# Substitutions in a minibinder against a ribonuclease P protein

The starting design was a 64-residue minibinder that lay with its first helix across its target, the ribonuclease P protein component of a Cloacimonadota bacterium. All structures and binding outcomes described here were computed, and none was tested by experiment.

Target sequence: MEEKSLQEEERRGGRNLLSLRKVNKIRKNSDFKEIFRSGKRKTGKNLTIIFIEKKGFKFGITFKKGVKSAVKRNRTKRRLTEIIRMRKELMKKDIHIVTHLSKTAIDLSFDELSGEFNHLLKDANIIE

Starting binder sequence: DEEIELMADFMITRANDLGEEDGASYEDVEAFVADLIEEFGPDYDYDFYYNEDDDQFEIELYPA

The predicted pose of the binder on its target:
Amino acid sequence: MEEKSLQEEERRGGRNLLSLRKVNKIRKNSDFKEIFRSGKRKTGKNLTIIFIEKKGFKFGITFKKGVKSAVKRNRTKRRLTEIIRMRKELMKKDIHIVTHLSKTAIDLSFDELSGEFNHLLKDANIIE
Amino acid sequence: DEEIELMADFMITRANDLGEEDGASYEDVEAFVADLIEEFGPDYDYDFYYNEDDDQFEIELYPA
């Protein structure tokens, strides 16, 4: 039962992640630079979102200097990507957003990461 | 300067992705970082090294 559920989740997640990653990721370095230079910021306890109103939905993920463990960084990146995918339908259509993750963010549970991210989205009027 | 710090953190993230995903050498990652710094515009001086304690590349940017 647990194994079936995990297999189903992985199959759905894999297809959704591929589609989301290719279409909605910020890919150009100049696009990151624009957001850092001109974006608005909302800062939480463990993460900050930097965002700009711009055509299309795009996202990026960065880590603060000194965040240890490649395994934890990659896991946190996958978790946040899934959280974004789950919220995309509720978010503003025309927004580019970068999430900047602190050292403490990689040790959060999924629910804690999701909760803080959602709070910041509401604070920023990106989600209702 | 917050913009400079965010750009450095972004560059570190990209450098570590390159090292972890493609198994790139120190020299390959440094060349990528140098190209990246040039792409970002004004001349920057920088320090680049691997931090064994944090298991990651480090980049510090200075205005030229």
């Amino acid at each position: 039962m647990e194994e079936k559920s995990l297999q189903e989740e992985e199959r759905r997640g894999g297809r959704n992640l591929l589609s989301l990653r290719k279409v909605n990721k910020i890919r150009k370095n100049s696009d990151f630079k624009e957001i850092f230079r001109s974006g608005k910021r909302k800062t939480g306890k463990n993460l900050t979102i930097i965002f700009i109103e711009k055509k299309g939905f795009k996202f990026g993920i960065t880590f603060k200097k000194g965040v240890k463990s490649a395994v934890k960084r990659n896991r946190t990146k996958r978790r946040l990507t899934e959280i974004i995918r789950m919220r995309k339908e509720l978010m503003k259509k025309d927004i580019h957003i970068v999430t900047h993750l602190s050292k403490t963010a990689i040790d959060l549970s999924f629910d804690e990461l999701s909760g803080e991210f959602n709070h910041l989205l509401k604070d920023a009027n990106i989600i209702e | 300067d917050e913009e400079i710090e965010l750009m450095a953190d972004f560059m570190i993230t990209r450098a570590n992705d390159l090292g972890e995903e493609d198994g790139a050498s120190y020299e390959d990652v440094e060349a990528f970082v140098a190209d990246l710094i040039e792409e970002f515009g004004p001349d920057y001086d920088y320090d680049f090294y691997y931090n064994e304690d944090d298991d990651q590349f480090e980049i510090e940017l200075y205005p030229a």

At the centre, binder Leu6 and Phe10 rested on a patch formed by target Phe32, Phe36, Thr62 and His100, while binder Asp9 and Thr13 hydrogen-bonded to the target backbone. Around them, acidic side chains paired with the target's lysines and arginines. The binder's second helix met target Asn29 and Lys33, and its second strand ran beside the target loop bearing Lys65.

Each mutant was made by substituting binder residues in the incumbent, the best design up to that point, and was judged against it.

## Mutant 1: glutamate in place of Asp9, arginine in place of Glu20

The main point about this pair was that it weakened the predicted interaction. Binder Asp9 had hydrogen-bonded to target His100 and the backbone of Lys65, and binder Glu20 had paired with target Arg73. The mutant could not be placed reliably, so either the longer acid or the reversed charge might have been responsible. Neither was kept.

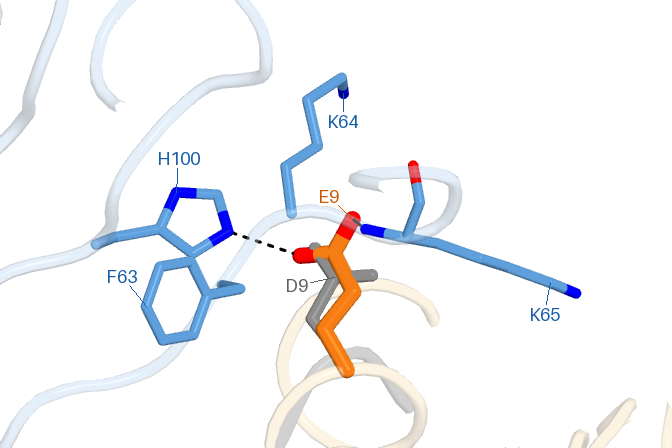
Glutamate in place of Asp9 near target Phe63, Lys64, Lys65 and His100, with the old side chain gray, the new one orange and target residues blue. Throughout, dashed lines are the polar contacts of just the one model drawn; the discussion ignores those that don't recur across predictions.

## Mutant 2: tryptophan in place of Asp54, serine in place of Asp55, alanine in place of Glu60

With these substitutions, the modelled target was engaged about as well as by the incumbent, which stayed. The tryptophan lay against target Gly66 and Lys68, and the serine's backbone hydrogen-bonded to target Arg73. The alanine gave up a salt bridge to target Lys65, so gains and losses may have cancelled.

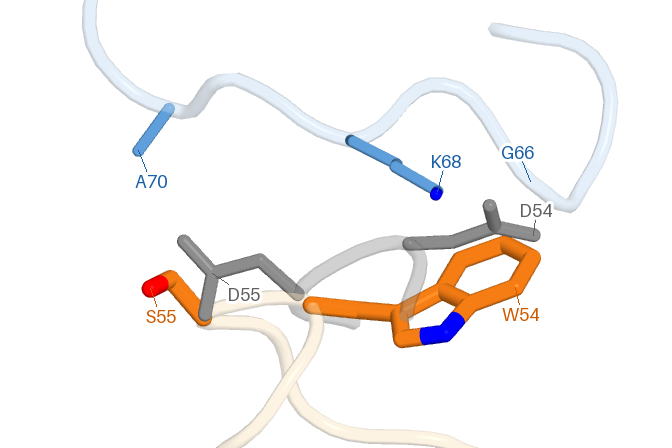
Tryptophan in place of Asp54 and serine in place of Asp55, with target Gly66, Lys68 and Ala70.

## Mutant 3: phenylalanine in place of Met7, histidine in place of Asp9, tyrosine in place of Glu60

This combination amounted to a large loss for predicted binding and was discarded. No dependable pose emerged. Binder Met7 had only grazed the target, but both acids had bonded to target Lys65, so exchanging them for rings plausibly suited that basic loop poorly.

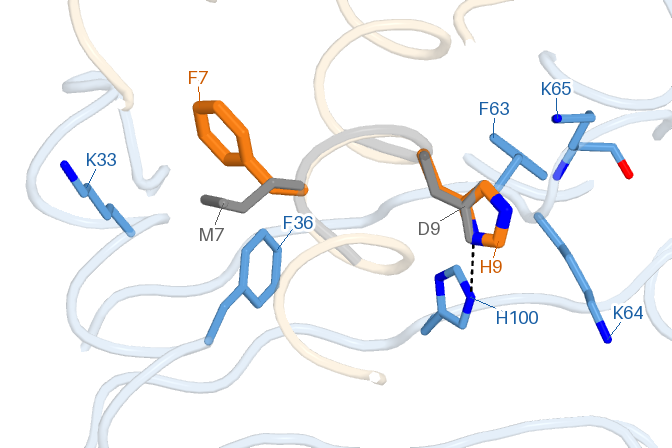
Histidine in place of Asp9 and phenylalanine in place of Met7, with target Phe36, Lys65, His100 and neighbours.

## Mutant 4: isoleucine in place of Glu3, tyrosine in place of Phe10

Carrying this pair, the binder was expected to bind much like the incumbent, which was retained. Isoleucine still touched target Arg37 but could not form the glutamate's salt bridge. Tyrosine preserved the ring's packing and added a hydrogen bond to target Asn29.

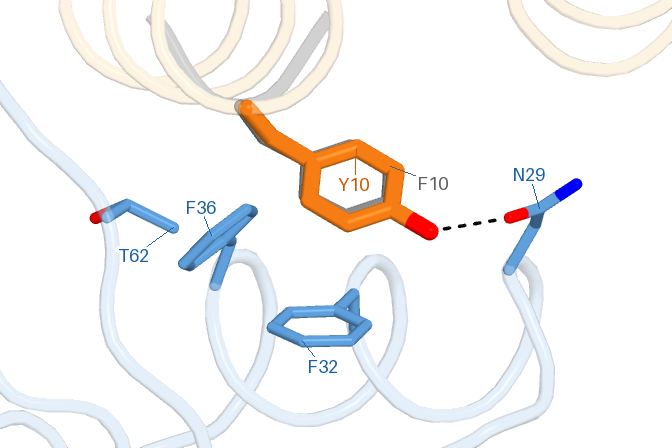
Tyrosine in place of Phe10, with target Asn29, Phe32, Phe36 and Thr62.

## Mutant 5: tyrosine in place of Phe10, arginine in place of Glu20

With these two, predicted binding held steady, and neither was adopted. Tyrosine again bonded to target Asn29, while arginine lost the salt bridge to target Arg73 and merely brushed Ala70. Tolerance of this charge reversal suggested that lengthening binder Asp9 had been the greater problem in mutant 1.

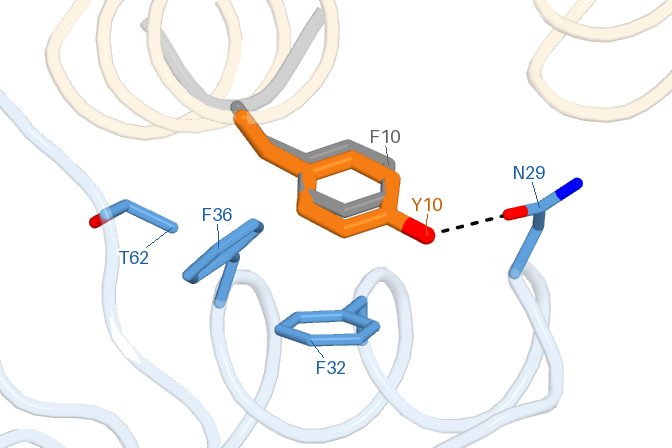
Tyrosine in place of Phe10, beside target Asn29, Phe32, Phe36 and Thr62.

## Mutant 6: lysine in place of Leu6, aspartate in place of Glu39

The essential result was a weaker computed interaction, and the pair was dropped. Binder Leu6 had nestled against target Phe36 and His100, and binder Glu39 had bonded to target Asn29. Burying a charge in a largely nonpolar patch was a likely cost, although the mutant's uncertain placement left this unconfirmed.

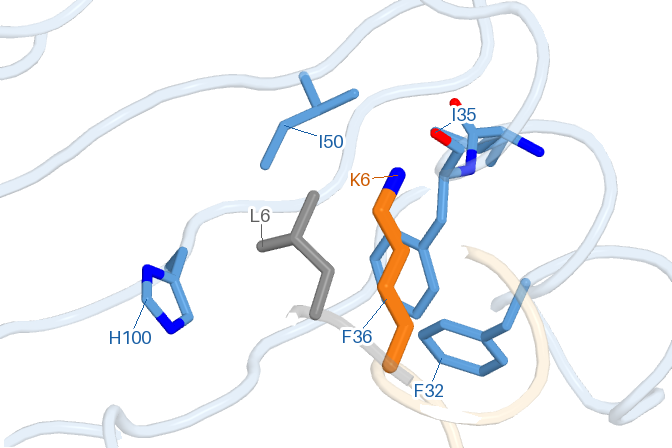
Lysine in place of Leu6, laid onto the earlier pose, with target Phe32, Ile35, Phe36, Ile50 and His100.

## Mutant 7: glutamate in place of Met7, aspartate in place of Glu60

With both present, the target was predicted to be engaged far better, and this mutant became the incumbent. Where methionine had made scant contact, glutamate lay against target Phe36 and paired with Arg37, displacing binder Glu3 as that arginine's salt-bridge partner. The shorter aspartate kept the bridge to target Lys65, and binder Glu58 formed another. Improved charge pairing was a reasonable explanation, but the two substitutions could not be credited separately.

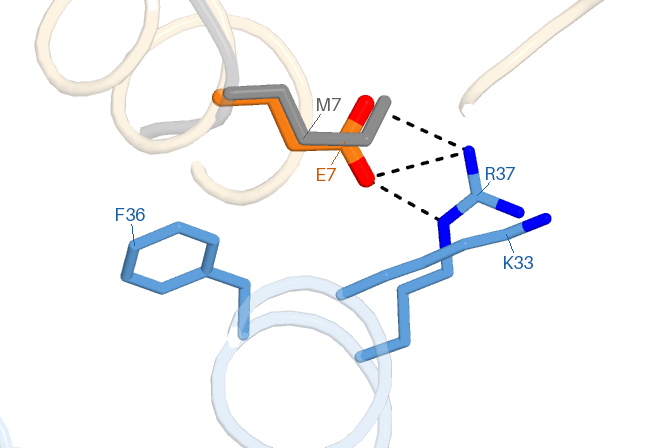
Glutamate in place of Met7, with target Lys33, Phe36 and Arg37.

## Mutant 8: tyrosine in place of both Phe10 and Asp54

This pair proved a non-event for predicted binding and was not kept. Binder Tyr10 hydrogen-bonded to target Asn29, and binder Tyr54 covered target Gly66 and Lys68. As in mutant 2, adding a ring at this edge brought extra contact without evident benefit.

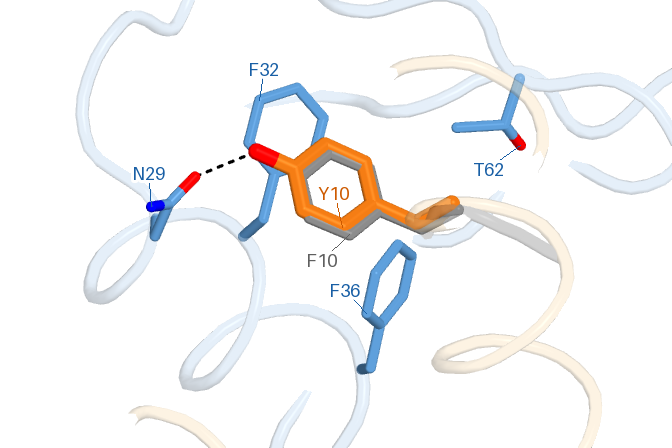
Tyrosine in place of Phe10, among target Asn29, Phe32, Phe36 and Thr62.

## Mutant 9: methionine in place of Tyr49, tyrosine in place of Asp54, alanine in place of Ile59

Carrying these three, the design was predicted to be a far weaker binder and was set aside. The new tyrosine maintained contact with target Lys68, and the two strand residues had hardly touched the target. Elsewhere, binder Glu58 lost its bridge to target Lys65, and binder Tyr44 its hydrogen bond to target Arg37. Smaller strand residues may have undermined the fold that positioned these groups.

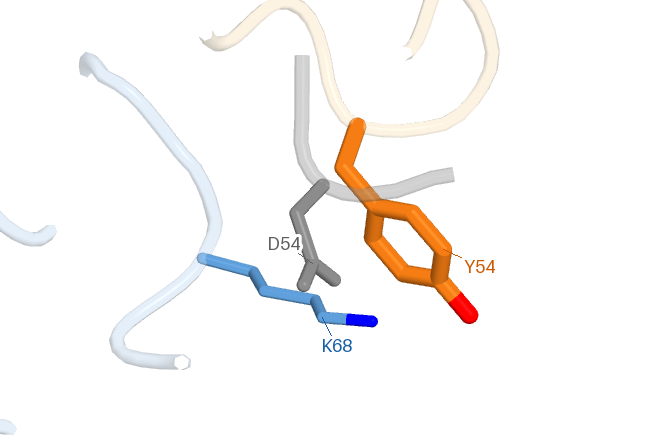
Tyrosine in place of Asp54 near target Lys68, with the old binder laid onto the new pose.

## Mutant 10: tyrosine in place of Phe10

With this substitution alone, computed binding was essentially unchanged, so the incumbent stood. The ring still sat against target Phe32, Phe36 and Thr62, now with a hydrogen bond to Asn29. A hydroxyl must shed water to enter an interface, and the new bond may only have repaid that cost.

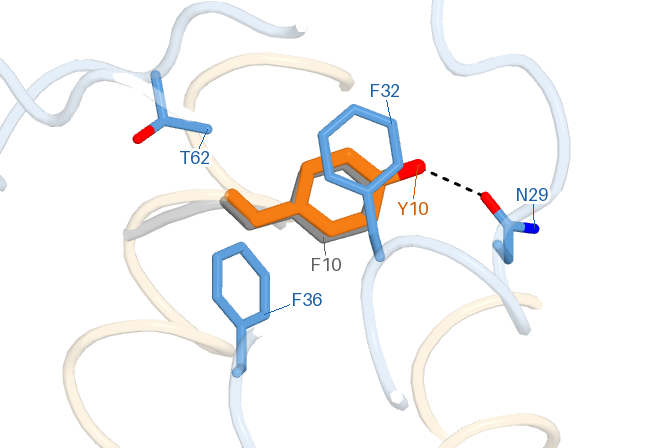
Tyrosine in place of Phe10, near target Asn29, Phe32, Phe36 and Thr62.

## Mutant 11: leucine in place of Phe10

What mattered about leucine was that it greatly weakened the modelled interaction, and it was rejected. It still reached target Phe32, Phe36 and Thr62, but binder Glu7, Tyr44 and Gln56 each lost target contacts. Since tyrosine had been tolerated, the site appeared to need a broad aromatic ring, which a smaller aliphatic group could not imitate.

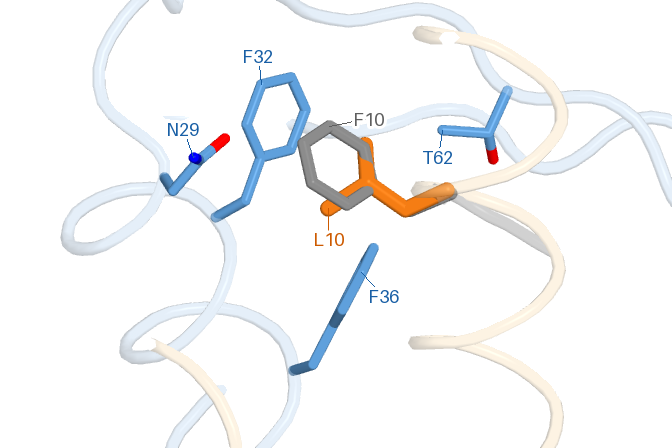
Leucine in place of Phe10, with target Asn29, Phe32, Phe36 and Thr62.

## Mutant 12: tryptophan in place of Phe40

With tryptophan on the second helix, the target was predicted to be engaged better, making this the new incumbent. The larger ring retained contact with target Asn29 and Lys33 and extended to Phe32 and Phe36. Binder Asp43 also gained salt bridges to target Lys33 and Arg37. Fuller coverage of the aromatic patch and its charged rim probably explained the gain.

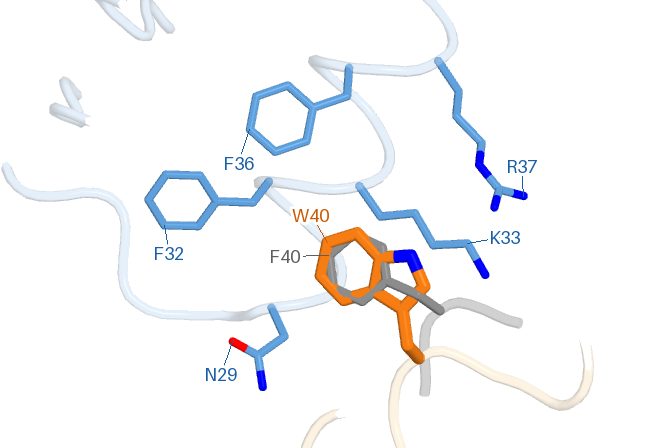
Tryptophan in place of Phe40, with target Asn29, Phe32, Lys33, Phe36 and Arg37.

## Mutant 13: tryptophan in place of Glu5, glutamine in place of Glu39, glutamate in place of Asp54

Taken together, these were a heavy loss for predicted binding, and none was retained. The original residues had, respectively, skimmed target Lys64, bonded to Asn29 and touched Lys68. Removing negative charge may have reduced attraction to this basic surface, but without a trustworthy pose the cause remained open.

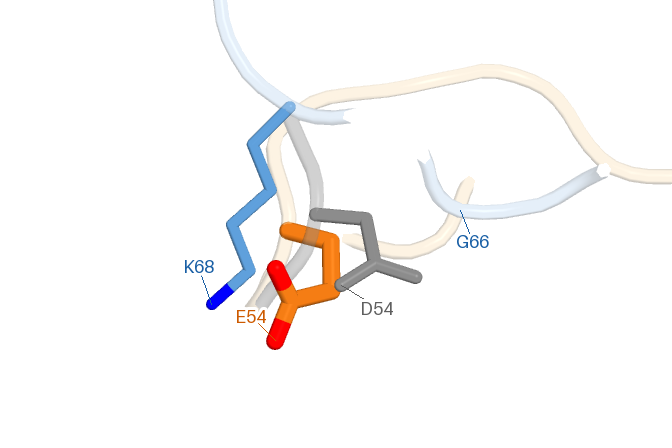
Glutamate in place of Asp54, laid onto the earlier pose, with target Gly66 and Lys68.

## Mutant 14: tyrosine in place of Glu7, phenylalanine in place of Leu36

Carrying both rings, the mutant was expected to bind far more weakly, and the incumbent remained. Tyrosine forfeited the salt bridge to target Arg37 and scarcely reached target Phe36, whereas the new phenylalanine touched target Asn29 as leucine had. The contacts pointed to the missing glutamate, although crowding by either ring could have contributed.

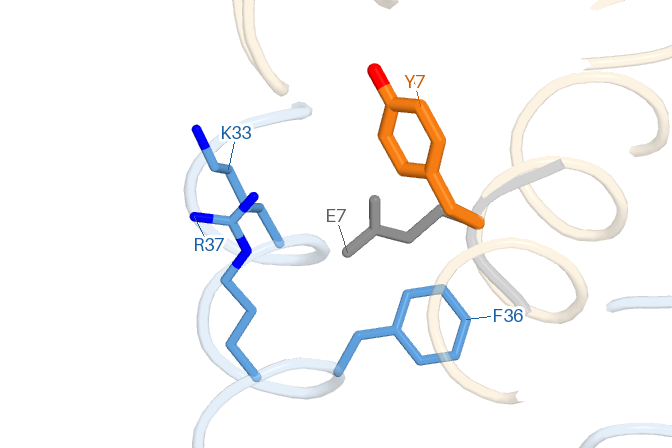
Tyrosine in place of Glu7, with target Lys33, Phe36 and Arg37.

## Mutant 15: isoleucine in place of Glu3, alanine in place of Glu58

With this pair, predicted binding improved, and both passed into the incumbent. Isoleucine leaned on target Arg37, whose charge was already met by binder Glu7 and Asp43, so the acid may have become dispensable. Alanine, however, surrendered a salt bridge to target Lys65. The contacts did not readily explain the gain.

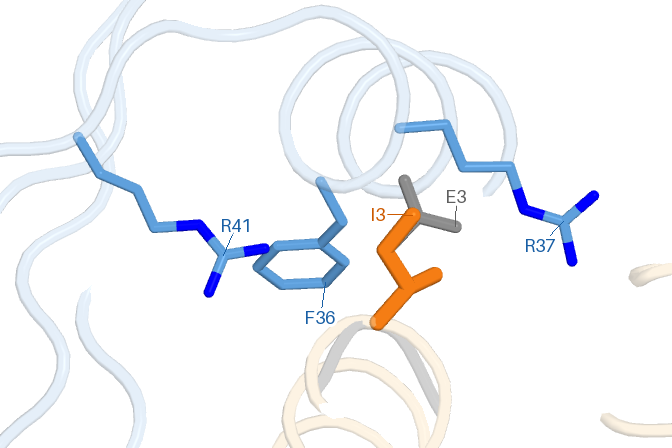
Isoleucine in place of Glu3, with target Phe36, Arg37 and Arg41.

## Mutant 16: tyrosine in place of Phe10, aspartate in place of Glu39, asparagine in place of Ala58

The key finding was a stronger computed interaction, and all three were carried forward. Tyrosine and aspartate both hydrogen-bonded to target Asn29, while asparagine restored contact with target Lys65. Because tyrosine alone had earlier been neutral, the gain probably involved the other substitutions or their combination with it.

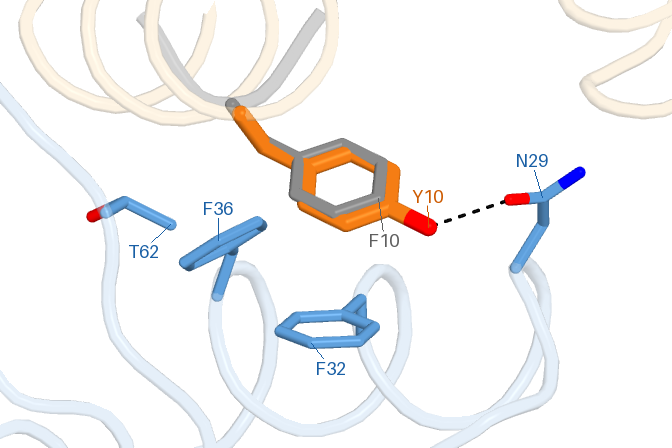
Tyrosine in place of Phe10, alongside target Asn29, Phe32, Phe36 and Thr62.

## Mutant 17: valine in place of both Arg14 and Leu61, aspartate in place of Tyr62

With these substitutions, the modelled target was engaged far worse than by the incumbent, and they were discarded. Binder Arg14's hydrogen bond to target Asn29 vanished, as did that of binder Asp39, and binder Trp40 and Asp43 lost polar contacts with target Lys33. Binder positions 61 and 62 had no stable target contact before or after, so any harm there presumably came through the fold.

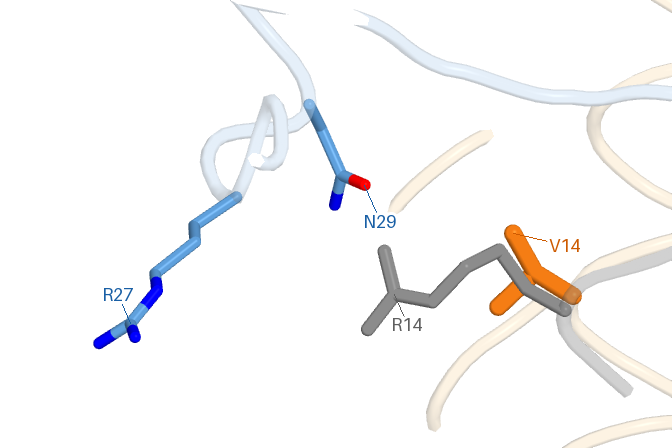
Valine in place of Arg14, with target Arg27 and Asn29.

## The final design

Mutant 16 was the best design overall, with a confidently modelled interface and far better predicted binding than the start. It had acquired Ile3, Glu7, Tyr10, Asp39, Trp40, Asn58 and Asp60.

Final binder sequence: DEIIELEADYMITRANDLGEEDGASYEDVEAFVADLIEDWGPDYDYDFYYNEDDDQFNIDLYPA

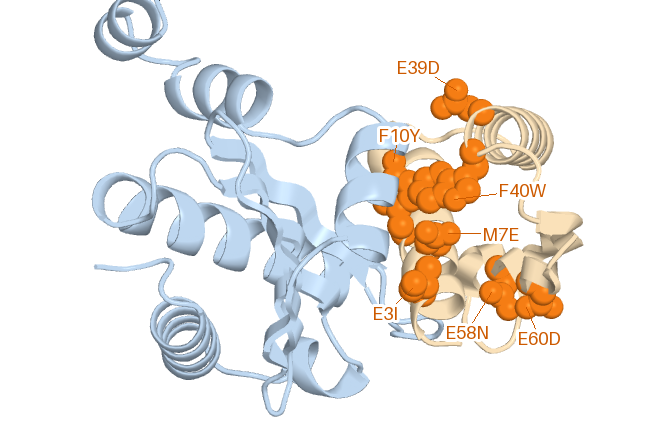
The final complex, with the target pale blue, the binder pale orange and side chains that differ from the start as orange spheres.

## What this target wants from a binder

The predictions favored a nonpolar centre surrounded by acids. In the binder, that centre comprised leucine at position 6, phenylalanine or tyrosine at 10 and tryptophan at 40, gathered on or beside target Phe32 and Phe36. Binder Glu7 and Asp43 met target Arg37, and binder Asp60 met target Lys65. The short polar side chains of binder Asp9 and Thr13 suited the target backbone, while binder Arg14 and Asp39 supplied hydrogen bonds to target Asn29.

The clearest substitution to avoid was leucine at binder position 10. Mutants that replaced Leu6, Glu7, Asp9 or Arg14, or trimmed bulky strand residues, also fared poorly, although each carried several changes. Acids at binder positions 3, 20, 54 and 58 could be given up in some combinations, so the predictions favored placing negative charge carefully, on a well-supported fold, over preserving every salt bridge.